Engineer: The target is an HTH merR-type domain-containing protein from Bacillaceae, possibly just one domain of it: MKEVARKLNTTPRAIRLYEEKGLITPKKDKNNDYRLFTEEEIHRLSTILTLREIGVPIKEIKKSLTDPVMTCMSI

The starting design is a 78-residue minibinder: SRAERKAKKILKEYRKGVIEIENEKDPNKAYRLLYRLFKKLYRFARKNRKDKKIRKEFALPLNKLFRLLVEINPKRLQ

Computed backbone of the complex, before any changes:
């Protein structure tokens, strides 16, 4: 987790927040609480961080990323 | 109105900007262009969210830019 946070210029706390909100779902190692991030999950996290910087609320990001029919933005 | 005239100008920039982004070969430059364009449209639409015409006109452009943002992977992540 620390390596991913550093790479994306964010914090482990921010990443845990997005996991708790259901925006990302990294695999957890069965034997400990370490998280495994795929290339796709890292890109998804980067998208979330970009939208947050622009000012998109977490609730709207979640809705936009999880729409099963079409990805859309609500204003 | 003044807001609706500005909306037309921003949507013109959007149409030109999408072409530029989609033709850009450097994913980092494409991502920076996209970030700037999305930020401009989103913040304007949010500021004017009570204007039904502006909300309608910006819905599809914002969704197009959002899909591009999800699709383009900047080199700093590769």
């Amino acid at each position: 987790m620390k390596e991913v946070a550093r790479k994306l210029n964010t914090t482990p706390r921010a990443i845990r927040l997005y996991e708790e909100k259901g925006l990302i779902t990294p695999k957890k190692d069965k034997n400990n609480d370490y998280r495994l991030f795929t290339e796709e999950e890292i890109h998804r996290l980067s998208t979330i961080l970009t939208l947050r910087e622009i000012g998109v609320p977490i609730k709207e990001i979640k809705k936009s990323l999880t729409d099963p029919v079409m990805t859309c933005m609500s204003i | 109105s003044r807001a609706e005239r500005k909306a037309k100008k921003i949507l013109k920039e959007y149409r030109k900007g999408v072409i530029e982004i989609e033709n850009e070969k450097d994913p980092n430059k494409a991502y920076r262009l996209l970030y700037r364009l999305f930020k401009k449209l989103y913040r304007f639409a949010r500021k004017n969210r009570k204007d039904k015409k502006i909300r309608k006109e910006f819905a599809l452009p914002l969704n197009k830019l959002f899909r591009l943002l999800v699709e383009i992977n900047p080199k700093r992540l590769q």

Where do they meet?

Analyst: The binder's second and third helices cover a largely hydrophobic target patch around T50, L51, I54, V56 and M73, flanked by the target's polar H43, S46 and E53. Every structure and outcome here is a computed prediction, with no laboratory measurement behind it.

Engineer: Each candidate is compared with the incumbent, the best binder so far. How would binding shift with Y to W at position 35, Y to R at 42, L to R at 69 and R to Y at 76? Binder Y35 rests on target T50, E53 and I54, Y42 on target I54, V56 and M73, and L69 on target T47, T50 and L51. R76 only grazes the target.

Analyst: It would probably weaken sharply. No reliable complex emerges. Burying two charged arginines against greasy surface is a plausible cause, though four mutations share the blame.

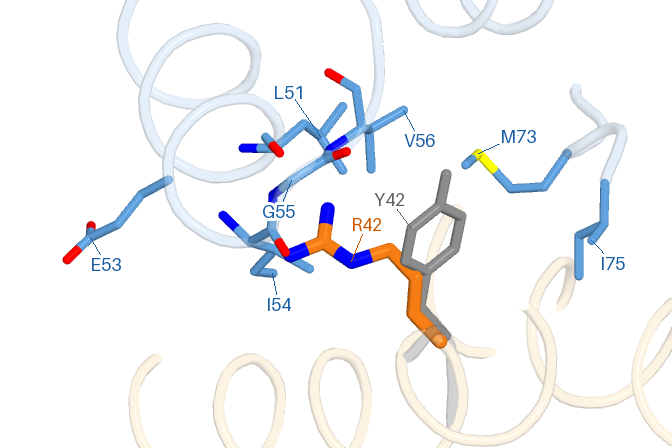
Y to R at 42 near target I54, V56 and M73, overlaid on the incumbent's pose, with the old side chain gray, the new orange and target residues blue. Dashes in these pictures mark polar contacts in a single prediction; the description keeps to bonds found in a majority of the models.

Engineer: Any binding benefit from Y to R at 42 with V to Q at 70? Binder Y42 covers that hydrophobic patch, and V70's backbone hydrogen-bonds to target H43.

Analyst: None. The pair is a large predicted liability, with no dependable pose. Glutamine keeps the same backbone, so suspicion falls more on arginine replacing the ring.

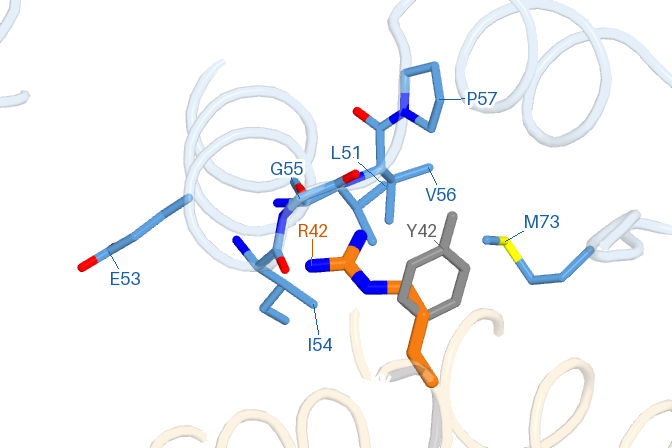
Y to R at 42, overlaid beside target I54, V56 and M73.

Engineer: Evaluate Y to L at 42, R to N at 46, L to V at 62 and F to H at 66. Besides Y42's contacts, binder R46 brushes target P57 and I75, L62 meets target I75, and F66 lies against target L51, S64, L65, T71 and M73.

Analyst: This probably underperforms the incumbent by far, and its placement is uncertain. Smaller side chains and a polar histidine may leave the hydrophobic surface poorly covered.

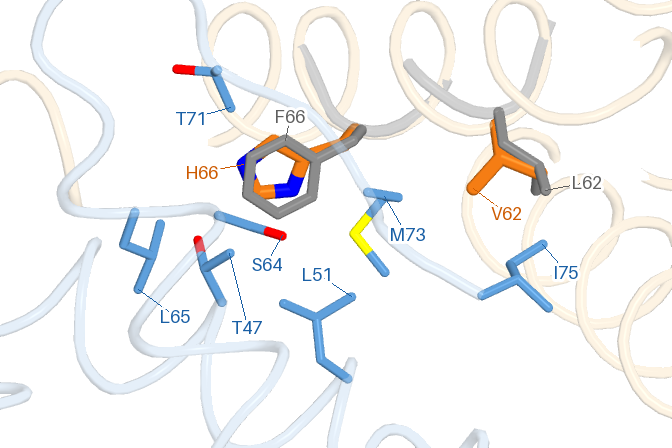
F to H at 66 and L to V at 62, overlaid near target L51, M73 and I75.

Engineer: Would K to G at 50 with P to R at 74 be a gain or a loss? Binder K50 is in a loop without steady target contact, and P74 just skims target H43.

Analyst: A predicted gain, making this the incumbent. Binder R74 lies against target H43 and forms a salt bridge with target E40. Binder R46 pairs with target E60, and N73 trades its contact with target H43 for hydrogen bonds to target S46 and T47. Binder V70's backbone bond disappears. Removing proline may let the third helix settle better, but G50, still out of contact, could also contribute.

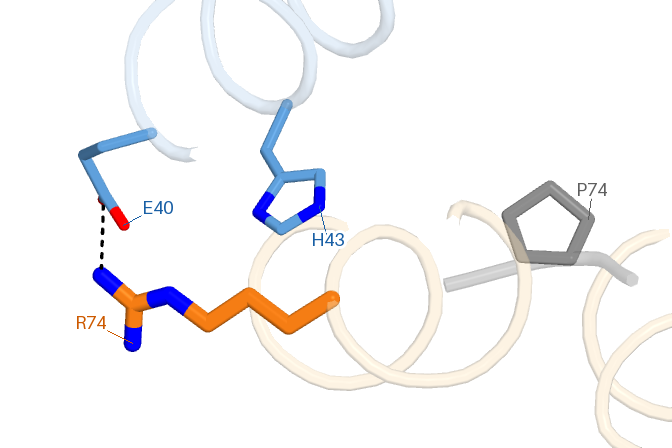
P to R at 74 near target E40 and H43, with the old binder overlaid on the new pose.

Engineer: Could Y to N at 42, R to D at 46, L to A at 62 and F to M at 66 weaken the interaction? Binder Y42 now covers target I54 and V56 and hydrogen-bonds to target E60, R46's partner. L62 grazes target I75, and F66 meets target L51, S64 and T71.

Analyst: Yes, they likely weaken it. Binder N42 retains only target I54, D46 and A62 lose steady contact, and M66 loses target T71. Binder R43's bonds to the target backbone also vanish. Reduced coverage and an acid near target E60 could both hurt.

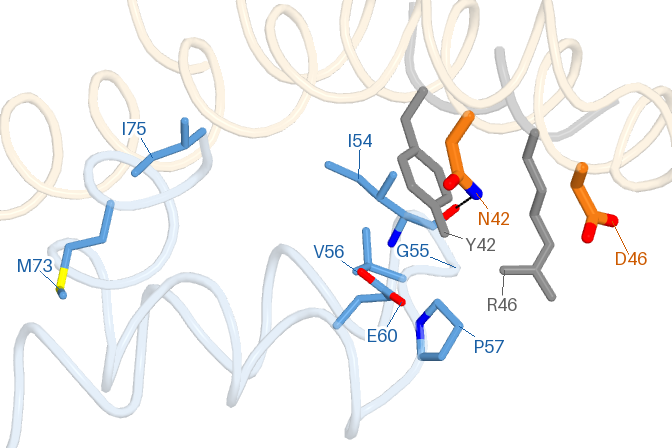
Y to N at 42 and R to D at 46 near target I54, V56 and E60.

Engineer: What are R to I at 55, L to V at 69, R to E at 76 and Q to Y at 78 likely to do? Binder L69 sits on target T47, T50 and L51, and R76 hydrogen-bonds to target S46. R55 and Q78 brush target I75 and E39, respectively.

Analyst: Likely diminish binding greatly. Binder I55 settles on target I75, but V69 no longer reaches target L51, and E76 and Y78 make no steady contact. The shorter side chain at 69 and the lost hydrogen bond may outweigh that addition.

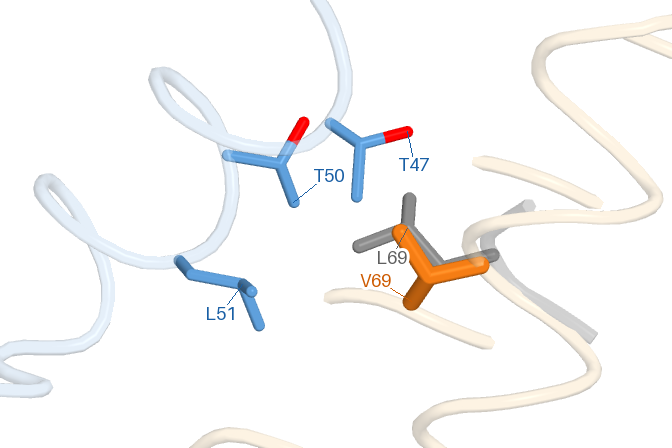
L to V at 69 beside target T47, T50 and L51.

Engineer: How would binding shift with Y to A at 42 and L to E at 62? The binder's tyrosine touches target I54, V56 and E60, while its leucine skims target I75.

Analyst: It would probably weaken drastically, with no convincing arrangement found. Alanine removes the ring and glutamate puts charge near hydrophobic surface, so either could be responsible.

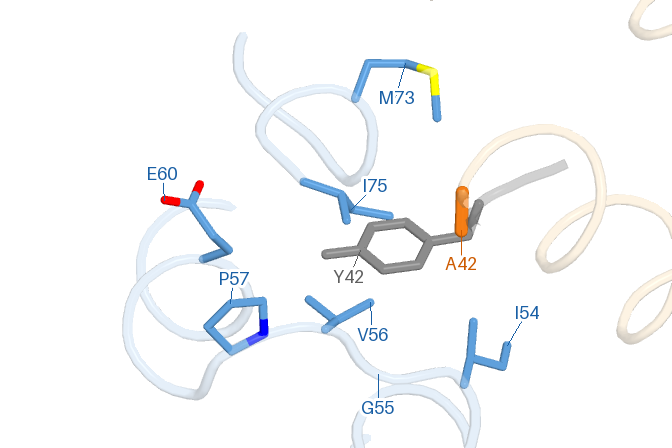
Y to A at 42 near target I54, V56 and E60.

Engineer: Any benefit from A to S at 3, Y to K at 35, N to S at 63 and R to K at 74? Binder A3 has no steady contact, Y35 covers target T50, E53 and I54, N63 grazes target M70, T71 and M73, and R74 engages target E40 and H43.

Analyst: No predicted benefit, no harm, so the incumbent stays. Binder K35 keeps target T50 and forms a salt bridge with target E53, perhaps offsetting the lost ring. K74 keeps only target H43, and S63 remains marginal.

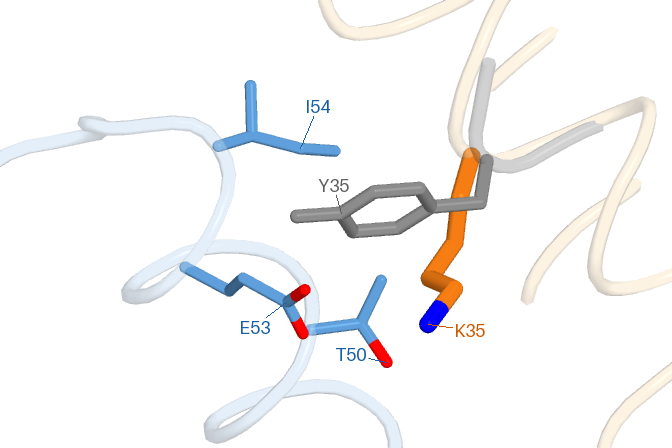
Y to K at 35 beside target T50, E53 and I54.

Engineer: Evaluate L to K at 33 and F to M at 38, again with N to S at 63 and R to K at 74. Binder L33 has no steady contact, and F38 presses on target L51 and I54.

Analyst: It probably matches the incumbent and isn't kept. Binder M38 holds both contacts, suggesting that a long, flexible hydrophobic chain can replace the ring. K33 stays out of contact.

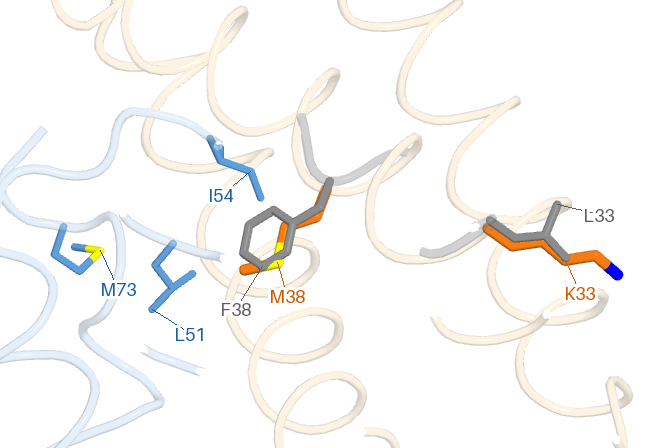
F to M at 38 and L to K at 33, with target L51, I54 and M73.

Engineer: Would K to V at 39 with Y to I at 42 be a gain or a loss? Both binder residues touch target I54, and Y42 also reaches target V56 and E60.

Analyst: A large predicted loss. The hydrophobic contacts persist, and binder I42 adds target C72. However, target E60 loses both binder partners, Y42 and R46, and binder R43 lets go of the target backbone. Hydrophobicity alone seems insufficient, and both newcomers are beta-branched, which suits helices less well.

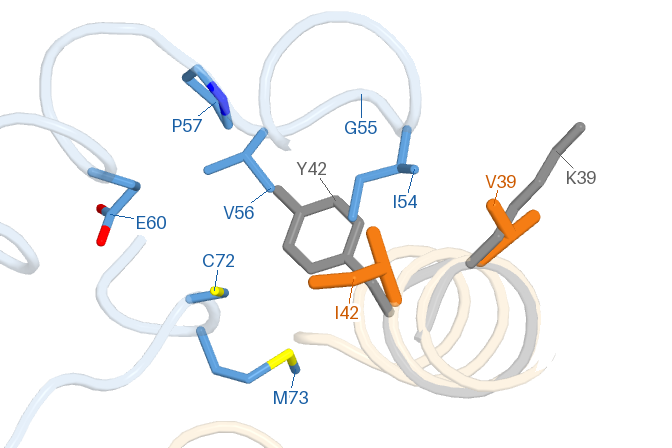
Y to I at 42 and K to V at 39 near target I54, V56, E60 and C72.

Engineer: Could R to Y at 43 and N to K at 73 weaken the interaction? Binder R43 hydrogen-bonds to the backbone of target E53 and I54, and N73 to target S46 and T47.

Analyst: Yes, they likely weaken it severely, leaving no trustworthy pose. Tyrosine and lysine probably cannot reproduce the geometry of those bonds, though their effects can't be separated.

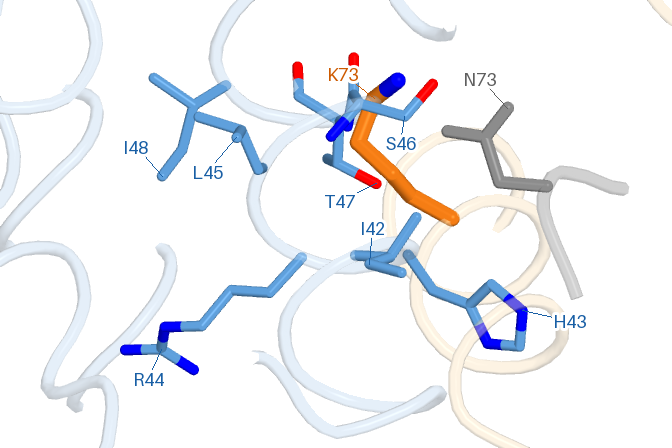
N to K at 73, overlaid near target H43, S46 and T47.

Engineer: What's Y to F at 35 with R to K at 74 likely to do? Binder Y35 lies over target T50, E53 and I54, and R74 contacts target E40 and H43.

Analyst: Likely nothing, and the incumbent stands. Binder F35 keeps all three contacts, and K74 keeps target H43. Both the hydroxyl and the salt bridge to target E40 appear dispensable.

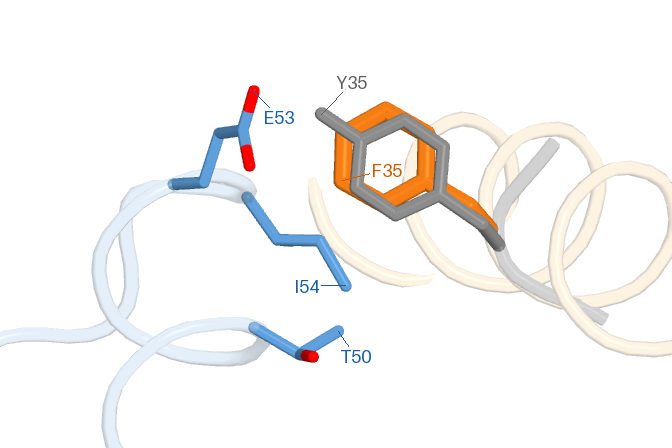
Y to F at 35 beside target T50, E53 and I54.

Engineer: How would binding shift with L to F at 69, R to L at 74, R to F at 76 and Q to F at 78? Binder L69 meets target T47, T50 and L51, R74 target E40 and H43, and R76 target S46. Q78 skims target E39.

Analyst: It would likely weaken greatly. Binder F69 loses target T47, L74 only brushes target H43, and F76 and F78 find no steady partner. Binder N73 also loses its bond to target S46. This polar edge seems poorly suited to greasy replacements.

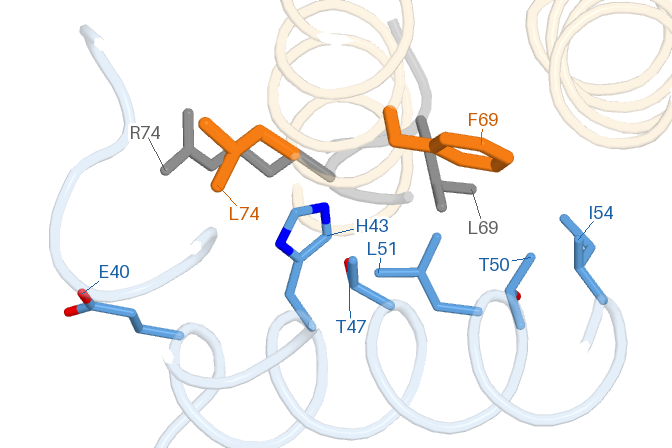
L to F at 69 and R to L at 74 near target H43, T47 and T50.

Engineer: Any benefit from K to R at 6 and at 9, F to L at 66 and R to K at 74? Neither binder lysine has steady target contact. F66 touches target L51, S64 and T71, and R74 target E40 and H43.

Analyst: Yes, a predicted benefit, and all four carry forward in the new incumbent. Binder L66 keeps target L51 and T71 and swaps S64 for M73, while K74 retains target H43. The salt bridges to target E40 and E60 go, as does binder L69's contact with target L51. Leucine may fit better, since K74 appeared in neutral candidates, but the noncontacting R6 and R9 could matter too.

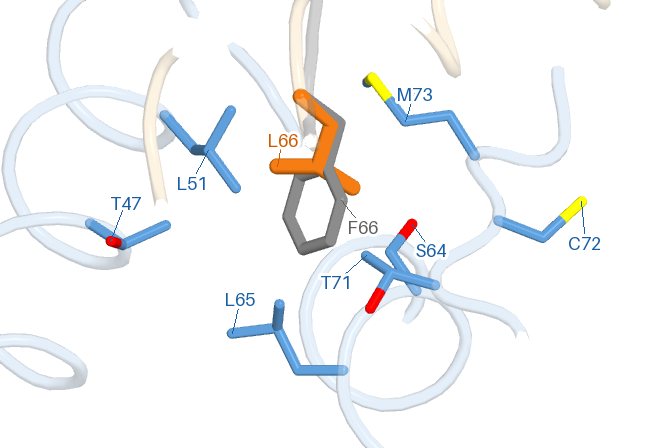
F to L at 66 near target L51, T71 and M73.

Engineer: Evaluate Y to L at 35 with F to L at 38. Binder Y35 covers target T50, E53 and I54, and F38 now meets target L51, I54 and M73.

Analyst: It probably falls far short of the incumbent. Binder L35 only grazes its neighbors, and L38 keeps just target I54. Since lysine at 35 and methionine at 38 were tolerated, reach may matter more than aromaticity.

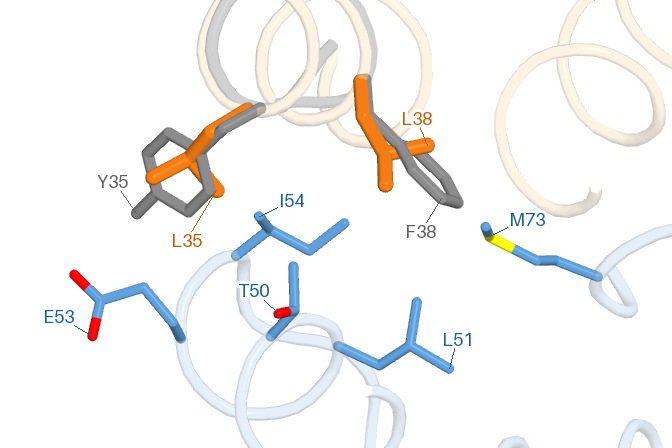
F to L at 38 and Y to L at 35 near target T50, L51 and I54.

Engineer: Would K to I at 39 with N to L at 63 be a gain or a loss? Binder K39 leans on target I54. N63 now touches target C72 and hydrogen-bonds to the backbone of target M73.

Analyst: A heavy predicted loss, with no well-defined complex. Leucine's side chain cannot make that hydrogen bond, though serine was tolerated earlier when the contact was marginal. Another beta-branched residue at 39 may also hurt.

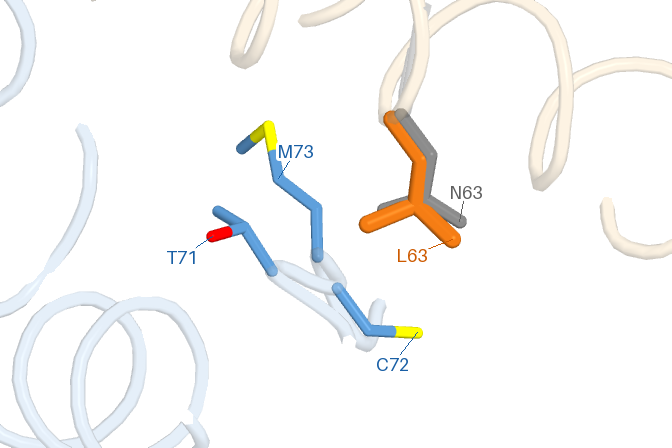
N to L at 63, overlaid near target T71, C72 and M73.

Engineer: Could Y to W at 35 and K to F at 39 weaken the interaction? Both binder residues contact target I54, and Y35 also covers target T50 and E53.

Analyst: Yes, they likely weaken it greatly, and no credible pose results. Two bulky rings one helical turn apart might crowd target I54, but that is an inference.

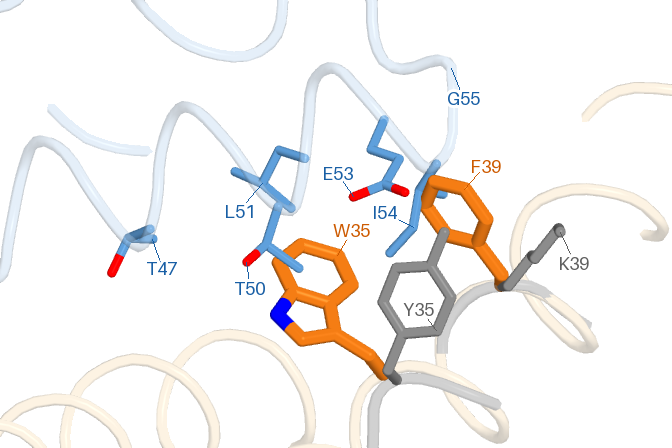
Y to W at 35 and K to F at 39, overlaid near target T50, E53 and I54.

Engineer: Which design comes out best overall?

Analyst: The one carrying R6, R9, G50, L66 and K74. It is predicted to be far better than the start, with a confidently modelled interface: SRAERRAKRILKEYRKGVIEIENEKDPNKAYRLLYRLFKKLYRFARKNRGDKKIRKEFALPLNKLLRLLVEINKKRLQ

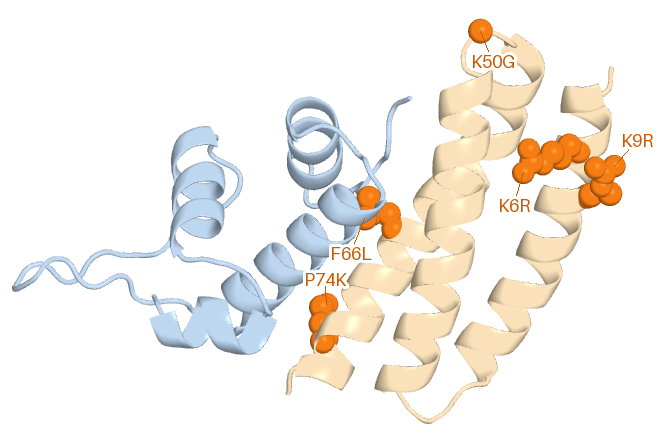
The final complex, with the target pale blue, the binder pale orange and side chains that differ from the start as orange spheres.

Engineer: So what does this target want from a binder?

Analyst: The predictions favor well-fitted hydrophobic side chains over target T50, L51, I54, V56 and M73, with hydrogen bonds around them. On the binder, that means Y31 against target T50, Y, F or K at 35, F or M at 38, and leucine at 66 and 69. They favor keeping Y42, which combines hydrophobic cover with a bond to target E60. Every candidate replacing it fared worse, though always alongside other mutations.

Around that center, they favor binder K39 on target I54, R43 and N63 bonding to the target backbone, N73 and R76 near target S46, and K or R at 74 against target H43. The salt bridges to target E40 and E60 look optional. The combinations to avoid put charge into the hydrophobic center, shorten both 35 and 38, add bulk at both 35 and 39, or replace the polar edge with greasy residues.